Editing a minibinder against a Nocardioides TLP18.3, Psb32 and MOLO-1 protein

The starting design is a 92-residue minibinder with four helices, modelled against the TLP18.3, Psb32 and MOLO-1 founding protein of phosphatase from Nocardioides. It sits across two target loops and reaches a neighbouring helix and several strand residues. All structures and outcomes here are computed predictions, and none has been tested at the bench.

Target sequence: MGSERARSADLDVTPEAAFQAALGVAQHEKKYEIRAVHNEGQALIIRQKTKALSWPKVIMLRVHQNGSGSSVNVFVQNIPGGPTALLDGVFNGKIAEKYLTGIQGTLDGTVTAPATAVTSHYVRDDGSESPWDDPDELPEF

Starting design: GLHEDRLPTEAEIDELIERLVENLARISERWPVYPELTPERAAEARREAREALLDAVAKGRLAEEVGYYGFELPSDDPEIARRAHREYERGQ

The predicted pose of the binder on its target:
Amino acid sequence: MGSERARSADLDVTPEAAFQAALGVAQHEKKYEIRAVHNEGQALIIRQKTKALSWPKVIMLRVHQNGSGSSVNVFVQNIPGGPTALLDGVFNGKIAEKYLTGIQGTLDGTVTAPATAVTSHYVRDDGSESPWDDPDELPEF
Amino acid sequence: GLHEDRLPTEAEIDELIERLVENLARISERWPVYPELTPERAAEARREAREALLDAVAKGRLAEEVGYYGFELPSDDPEIARRAHREYERGQ
């Protein structure tokens, strides 16, 4: 069993509203570095800084239509090629749940995190931006 | 591993935390670019681990989440290792 974890939530809002809430969460937390945004595919790739437990995490989020509402899936893993510590599964699951709670808080007004519109793109390791054309293909950062 | 049908004892939680700290120390020895596990960093790691373990207990997820007992050293492939080191340094 690996340390990767996924959590999902069904929401009573449109996919567009859920995605804007997800984007707002990423834009209003210093620990989140947005690496990729795909507006039409409603996808985010975020790197989370870490503290004493030490490895940066990759958060991959997608929003989908779910009947008259939406579904948000949050997948969390360690950076590729780095070490995996004991309990990373626990930490990664908590990270995914916390992101979903942040989205729910933005939607119900208990958290103030309005999104600022951005065009679809990803940020390369050198800091330059490039188009992210297919949300089902990971960018070459 | 921990039993799914009972709450873990304080001693079992303490043992997991100490194994995590030992794991972190071994990773720091293997990957010199990572900071040493100073007493201050170890204390913070213990606090964070205890909080996360108790949260998993409260949610009934401890056995599922702790089922990964192994640790993996960083890749021995030089290109993969160099990329992982760049990502770690960039995230600081």
């Amino acid at each position: 069993m690996g340390s990767e974890r996924a959590r999902s939530a069904d929401l009573d809002v449109t996919p567009e509203a859920a995605f804007q809430a997800a984007l707002g969460v990423a834009q209003h937390e210093k620990k989140y570095e947005i690496r990729a945004v795909h507006n039409e595919g409603q996808a985010l790739i975020i790197r989370q800084k870490t503290k004493a437990l030490s490895w940066p995490k990759v958060i991959m989020l997608r929003v989908h239509q779910n009947g008259s509402g939406s579904s948000v899936n949050v997948f969390v893993q360690n950076i590729p090629g780095g070490p995996t510590a004991l309990l990373d599964g626990v930490f990664n699951g908590k990270i995914a749940e916390k992101y979903l709670t942040g989205i729910q808080g933005t939607l119900d007004g208990t958290v103030t995190a309005p999104a600022t519109a951005v065009t679809s793109h990803y940020v390369r390791d050198d800091g330059s931006e490039s188009p992210w054309d297919d949300p089902d293909e990971l960018p070459e950062f | 591993g921990l039993h799914e049908d009972r709450l873990p004892t304080e001693a079992e939680i303490d043992e997991l935390i100490e194994r995590l700290v030992e794991n972190l120390a071994r990773i720091s020895e293997r990957w010199p670019v990572y900071p040493e596990l100073t007493p201050e960093r170890a204390a913070e790691a213990r606090r964070e681990a205890r909080e996360a373990l108790l949260d998993a207990v409260a949610k009934g997820r401890l056995a599922e989440e702790v089922g990964y007992y192994g640790f993996e050293l960083p890749s021995d492939d030089p290109e993969i290792a160099r990329r992982a080191h760049r990502e770690y340094e960039r995230g600081q």

Binder helix 1 and the loop after it lie against target W55 and the target loop that runs through P83, A85, L86 and L87. Helix 2 meets target A52, L53 and F91. Around these largely nonpolar contacts, helix 3 forms salt bridges with target R5, R7 and E97, and helix 4 with target E33, R35 and R47. Each round edits the working design, meaning the best binder so far, and is judged against it.

Round 1 combines E51L, E64K and Y68W. Binder E51 in helix 2 pairs with target K94, E64 in helix 3 grazes target R5, and loop residue Y68 rests on target G2. With these edits included, the binder is predicted to underperform the working design. It has no reliable placement, so new contacts cannot be read. Losing a salt bridge or putting lysine near an arginine could be responsible, but the effects cannot be separated.

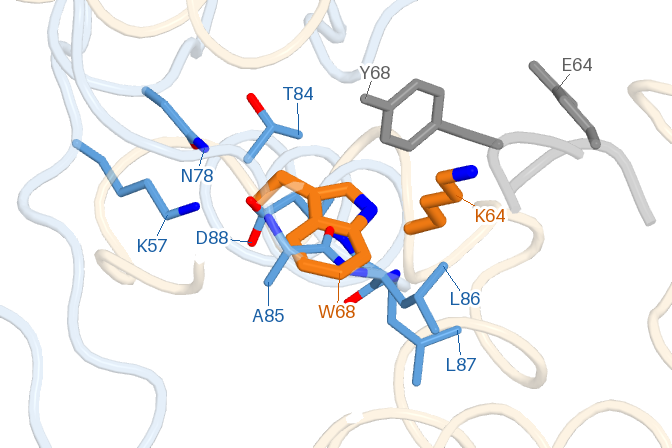
Y68W and E64K laid onto the earlier pose near target K57, N78 and T84 to D88, with old side chains gray, new ones orange and target residues blue. Only one of the repeated predictions is pictured each time, with dashes for its possible hydrogen bonds; the text follows the consensus of the predictions, so the two can differ.

Round 2 combines I27K, E44W and E48W. Binder I27 in helix 1 touches target W55, P83 and A85, while E44 and E48 in helix 2 touch target A52 and L53, respectively. Checked in silico, the set looks like a downgrade. No dependable pose emerges. A charge in a nonpolar patch may be costly, as may two bulky rings beside the target loop.

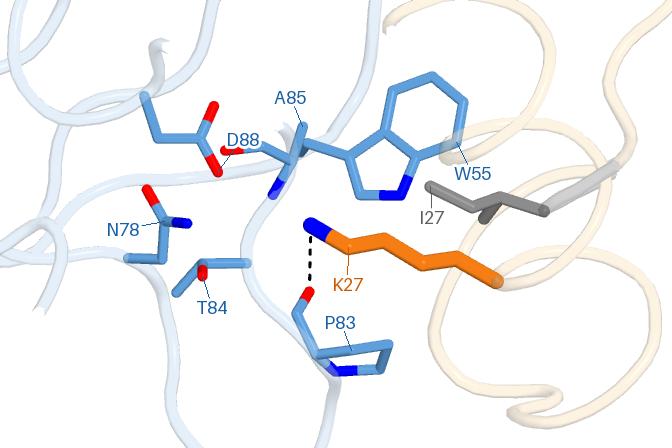
I27K with target W55, P83, T84 and A85.

Round 3 makes Y34E, A49G and E51G. Binder loop residue Y34 lies against target W55 and P83; in helix 2, A49 brushes target L87 and F91, and E51 pairs with target K94. The edits seem to diminish predicted affinity. The binding mode becomes uncertain. Removing an aromatic contact and adding helix-loosening glycines are both plausible causes.

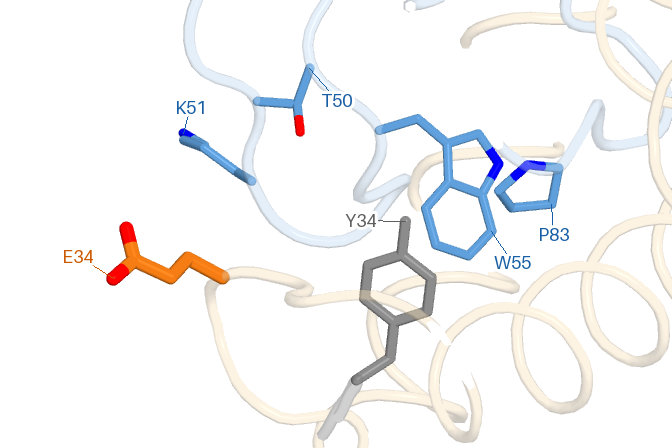
Y34E laid onto the earlier pose, with target T50, K51, W55 and P83.

Round 4 makes E44R, at the helix 2 position that rests on target A52. The edit makes predicted binding weaker. The model cannot place this binder with confidence, and the old contact does little to explain why.

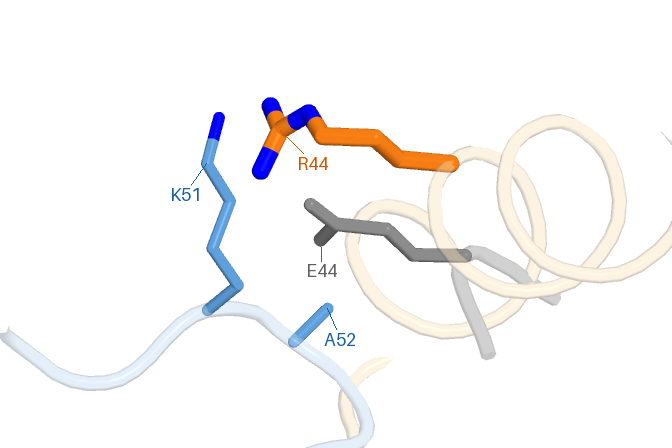
E44R with target K51 and A52.

Round 5 makes L20I in helix 1, where the leucine nestles against target L86, L87 and F91. Given L20I, the model expects diminished binding. It finds no trustworthy pose. Isoleucine is as large and nonpolar as leucine but branches nearer the backbone, which suggests that shape matters here.

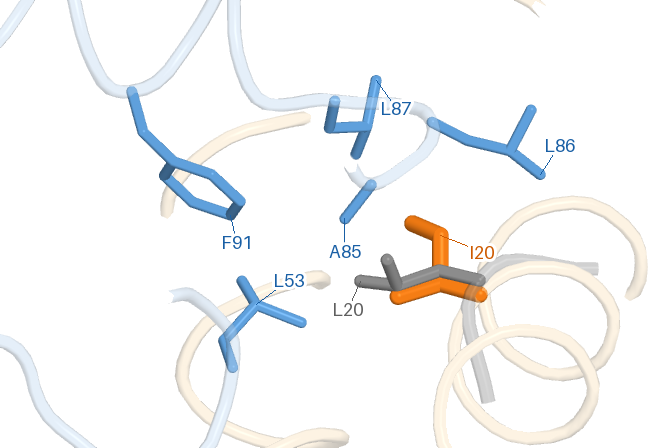
L20I with target L53, A85, L86, L87 and F91.

Round 6 makes W31T, replacing a loop tryptophan that covers target G82 and P83. Put simply, the binder is predicted to stick about as tightly as before. Threonine keeps no consistent contact with the target, so the large ring appears dispensable in this design. The edit is not kept.

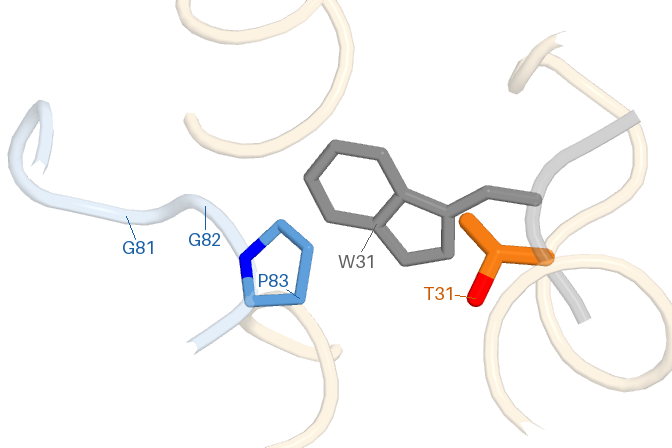
W31T with target G81, G82 and P83.

Round 7 makes Y68S, at the loop position touching target G2. With Y68S included, the binder is expected to track the working design closely. Serine has no lasting target contact. Elsewhere, binder E48 moves from target L53 to A52, and binder A49 and E51 settle against target F91 and K94. The tyrosine's contact is probably minor, or offset by these shifts. The starting sequence remains the working design.

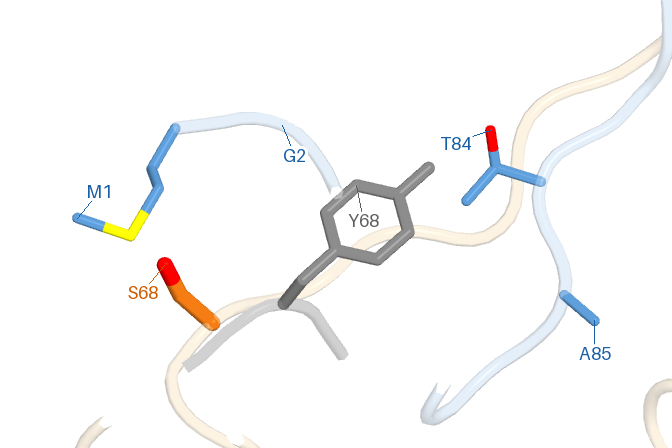
Y68S with target M1, G2, T84 and A85.

Round 8 makes E65A in helix 3. The glutamate forms salt bridges with target R5 and R7 and leans on target V90. Checked in silico, E65A looks like a downgrade. The binder loses its well-defined pose, probably because alanine offers the two arginines no negative charge.

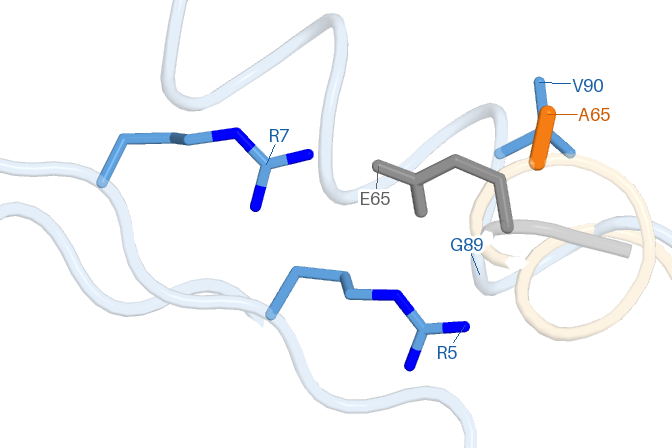
E65A laid onto the earlier pose, with target R5, R7, G89 and V90.

Round 9 combines E65K, R83I and G91W. Binder E65 pairs with target R5 and R7; in helix 4, R83 lightly contacts target D125 and F141, and G91 skims target R47 and K49. The combination seems to lower computed affinity. No clear placement results. Repulsion between lysine and the target arginines would fit round 8, though the other edits may contribute.

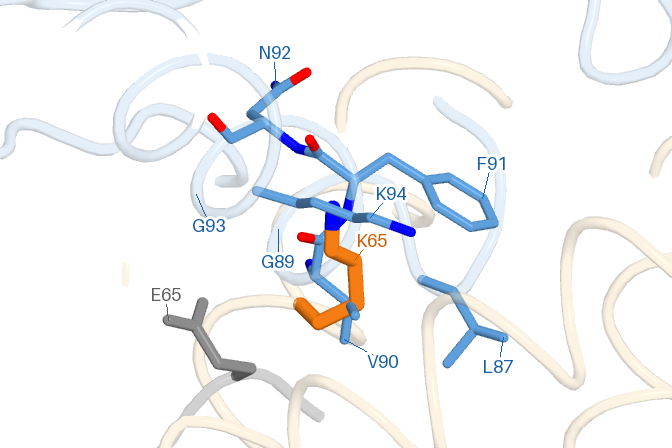
E65K laid onto the earlier pose, with target L87 and G89 to K94.

Round 10 makes I80A in helix 4, where the isoleucine only just reaches target G81. The edit makes predicted binding essentially no different. Alanine grazes target P80 and G81, suggesting a peripheral position where bulk counts for little. The edit is not kept.

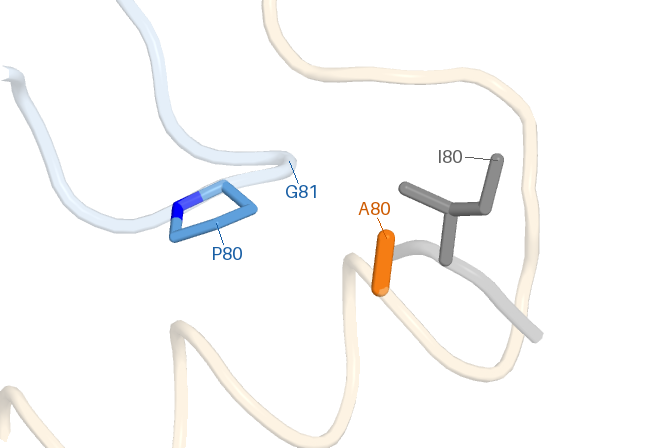
I80A with target P80 and G81.

Round 11 makes I27W, at the helix 1 contact with target W55, P83 and A85. Given this edit, the model expects weaker binding. The pose is left unresolved. Tryptophan preserves the hydrophobic character, so the likely difficulty is fitting its ring into a space that suits isoleucine.

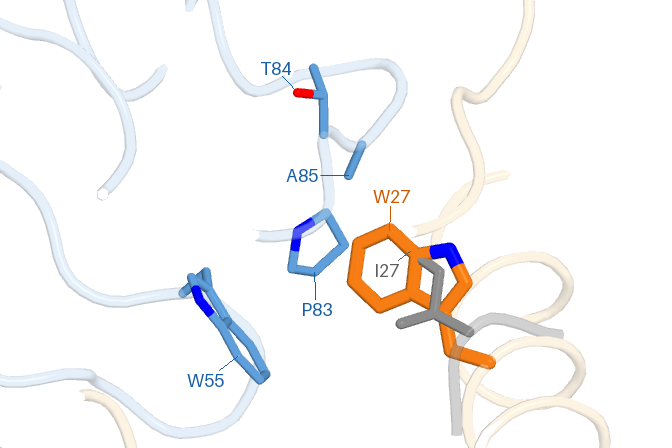
I27W with target W55, P83, T84 and A85.

Round 12 combines L20Y, Y34F and I80L. Binder L20 sits against target L86, L87 and F91, binder Y34 against target W55 and P83, and binder I80 at the edge of target G81. Put simply, the edits are predicted to make the binder stick far more tightly, and all three enter the working design.

Binder Y20 now meets target A85, L87 and F91, and F34 meets target L53, S54 and W55, while L80 only brushes target P80 and G81. Binder P35 gains contact with target A52, and binder L37 and R41 with target L53. These replace the hydrogen bond from binder R41 to target A52 and the packing of binder E44 and E48 on that loop. A flat ring at 20 may suit the nonpolar patch, and dropping the hydroxyl at 34 may help the binder loop settle beside target L53. No single edit can be given the credit.

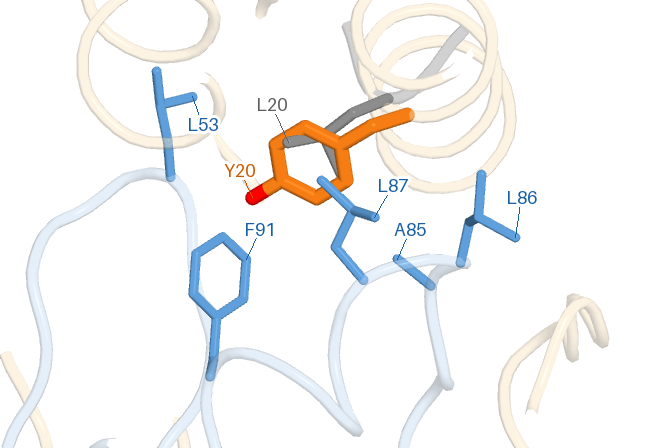
L20Y with target L53, A85, L86, L87 and F91.

Round 13 makes E65D. In the working design, this glutamate has a backbone hydrogen bond with target R5, pairs with target R7 and touches target V90, but also lies near the negative target E97. As long as E65D is included, the binder is predicted to outbind the working design by a wide margin, and the edit is carried forward.

Aspartate keeps those favorable contacts, forms salt bridges with both arginines and is no longer close to target E97. Binder G70 gains a backbone hydrogen bond with target L86, while binder F34 leaves target S54. The shorter side chain probably holds the same charge in a better place.

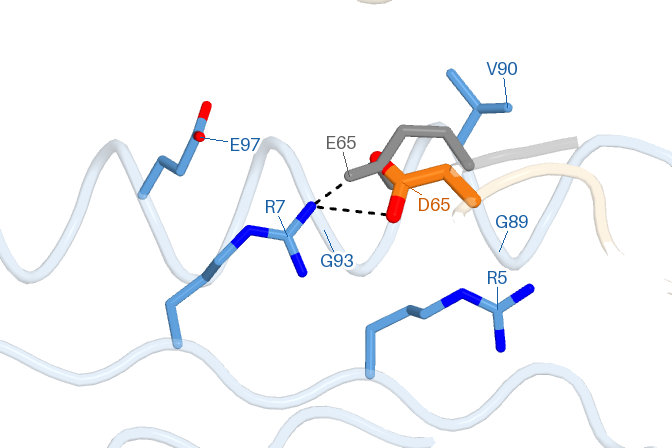
E65D with target R5, R7, V90 and E97.

Round 14 makes S75A in the loop before helix 4. The serine touches target G81, and their backbones share a hydrogen bond. Checked in silico, the edit looks like a downgrade. Alanine holds no steady contact, binder L24 and I27 lose target W55, and helix 1 gains contacts with target A85 and L86. Since alanine could make the same backbone bond, serine may act by supporting the loop's shape.

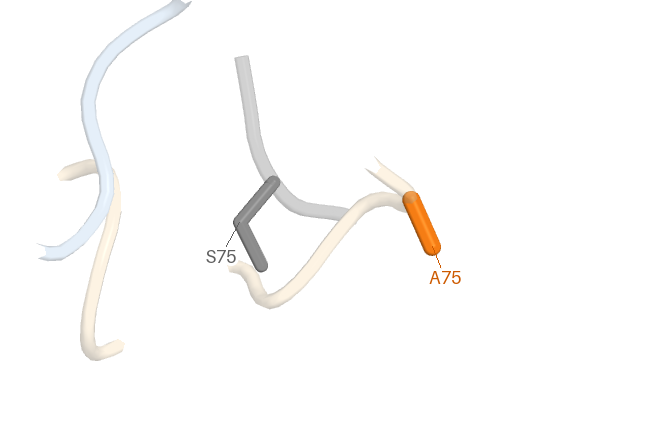
S75A with the old binder laid onto the new pose and no target residue near enough to draw.

Round 15 combines L16V, D65Y and E87W. Binder L16 in helix 1 grazes target L86, and D65 pairs with target R5 and R7. Binder E87 in helix 4 pairs with target R35 and R47 and touches target I79. The edits seem to diminish predicted affinity sharply.

The pose shifts, with V16 grazing target L87. Binder Y65 lies against target R5, G89 and V90 and hydrogen bonds to target R7, while W87 meets target I45, V58, M60 and F141. The new packing probably cannot make up for salt bridges lost at both arginine pairs, although each edit's share is unknown.

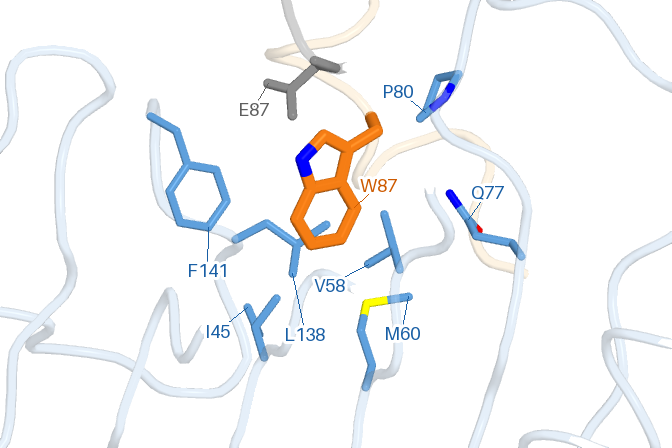
E87W with the old binder laid onto the new pose, showing target I45, V58, M60 and F141.

Round 16 combines L24K, F71V and E87V. Binder L24 in helix 1 rests on target W55, loop residue F71 skims target T84 and A85, and E87 pairs with target R35 and R47. Together the edits make modelled binding weaker. Binder K24 turns to target L53 and hydrogen bonds to its backbone, V71 has no persistent contact, and V87 touches target W55 and I79. Binder I27 and W31 also lose target W55. Disturbed packing around that ring and the missing salt bridges are both possible causes.

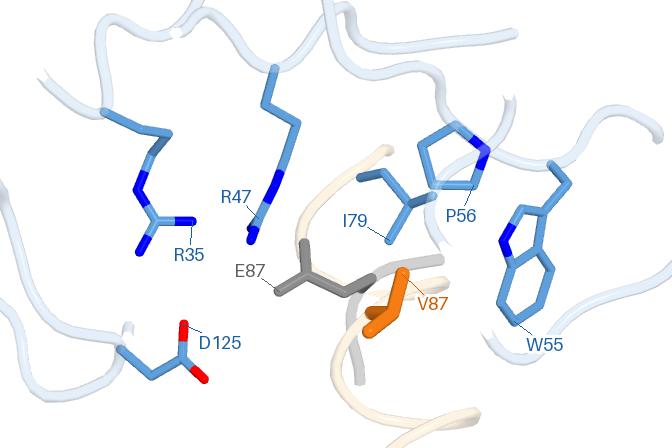
E87V with target R35, R47, W55 and I79.

Round 17 makes L80M, where the leucine lightly contacts target P80 and G81. Given L80M, the model expects roughly unaltered binding. Methionine packs more fully on both, but the bond from binder G70 to target L86 disappears, as do the salt bridges from binder R86 to target D125 and binder E87 to target R35. Gains and losses may cancel, or each may be small. Leucine stays.

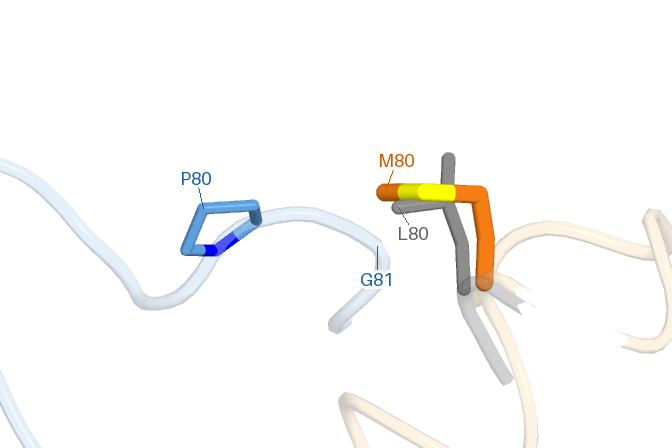
L80M with target P80 and G81.

Round 18 makes Y69W, replacing a loop tyrosine that lies against target L86. Put simply, the binder is expected to stick less tightly. Tryptophan hardly reaches that leucine, and the backbone bonds from binder G70 to target L86 and binder G91 to target T50 are among the contacts lost. The larger ring may fit poorly and unsettle the loop.

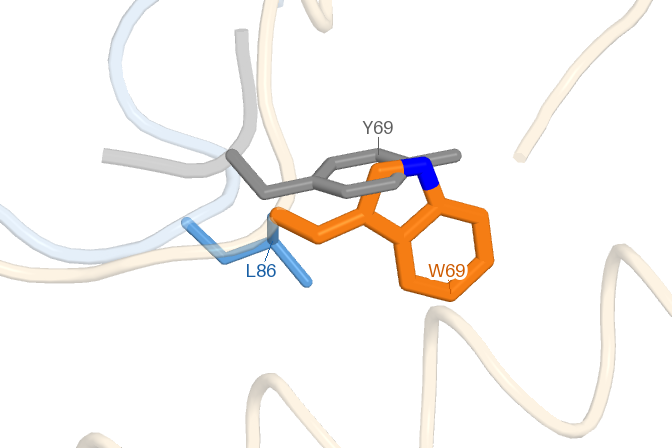
Y69W with target L86.

Round 19 makes E72D in the same loop, where the glutamate both rests on target T84 and bonds to it backbone to backbone. With E72D included, the binder is predicted to underperform the working design. Aspartate keeps the bond but loses the packing, and binder N23 and W31 lose target A85 and W55, respectively. Glutamate's extra reach appears useful here.

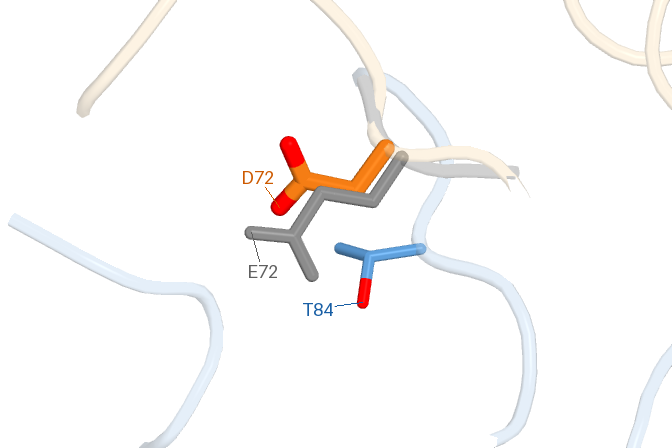
E72D with target T84.

The best design overall is the one from round 13. It carries L20Y, Y34F, E65D and I80L, has a confidently modelled interface, and is predicted to bind far better than the start.

Final design: GLHEDRLPTEAEIDELIERYVENLARISERWPVFPELTPERAAEARREAREALLDAVAKGRLAEDVGYYGFELPSDDPELARRAHREYERGQ

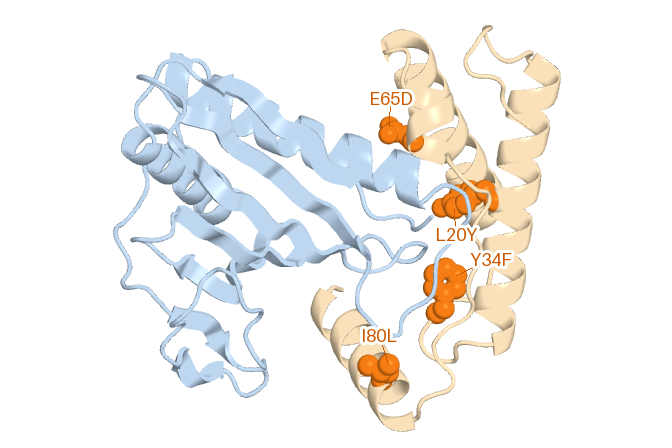
The whole final complex, with the target pale blue, the binder pale orange and the side chains that differ from the start as orange spheres.

Against this target, the predictions favor a closely fitted nonpolar centre flanked by acidic side chains. The clearest preference is aspartate at binder position 65, facing target R5 and R7 while staying clear of target E97. Glutamate at binder 87 appears to serve target R35 and R47 similarly, though it is only changed alongside other edits. In the centre, binder Y20 against target A85, L87 and F91 and binder F34 against target L53 and W55 are favored as part of one set, with the medium-sized binder L24 and I27 beside target W55.

The predictions also favor keeping binder Y69, E72 and S75, whose loop follows target L86, T84 and G81 through packing and backbone hydrogen bonds. Binder position 80 tolerates different nonpolar side chains, and 31 and 68 accept small polar ones in the starting design. The changes to avoid in the binder are removing or reversing the charges that face the target arginines, placing isoleucine at 20 or arginine at 44, enlarging 27 or 69 to tryptophan, shortening the glutamate at 72 and removing the hydroxyl at 75.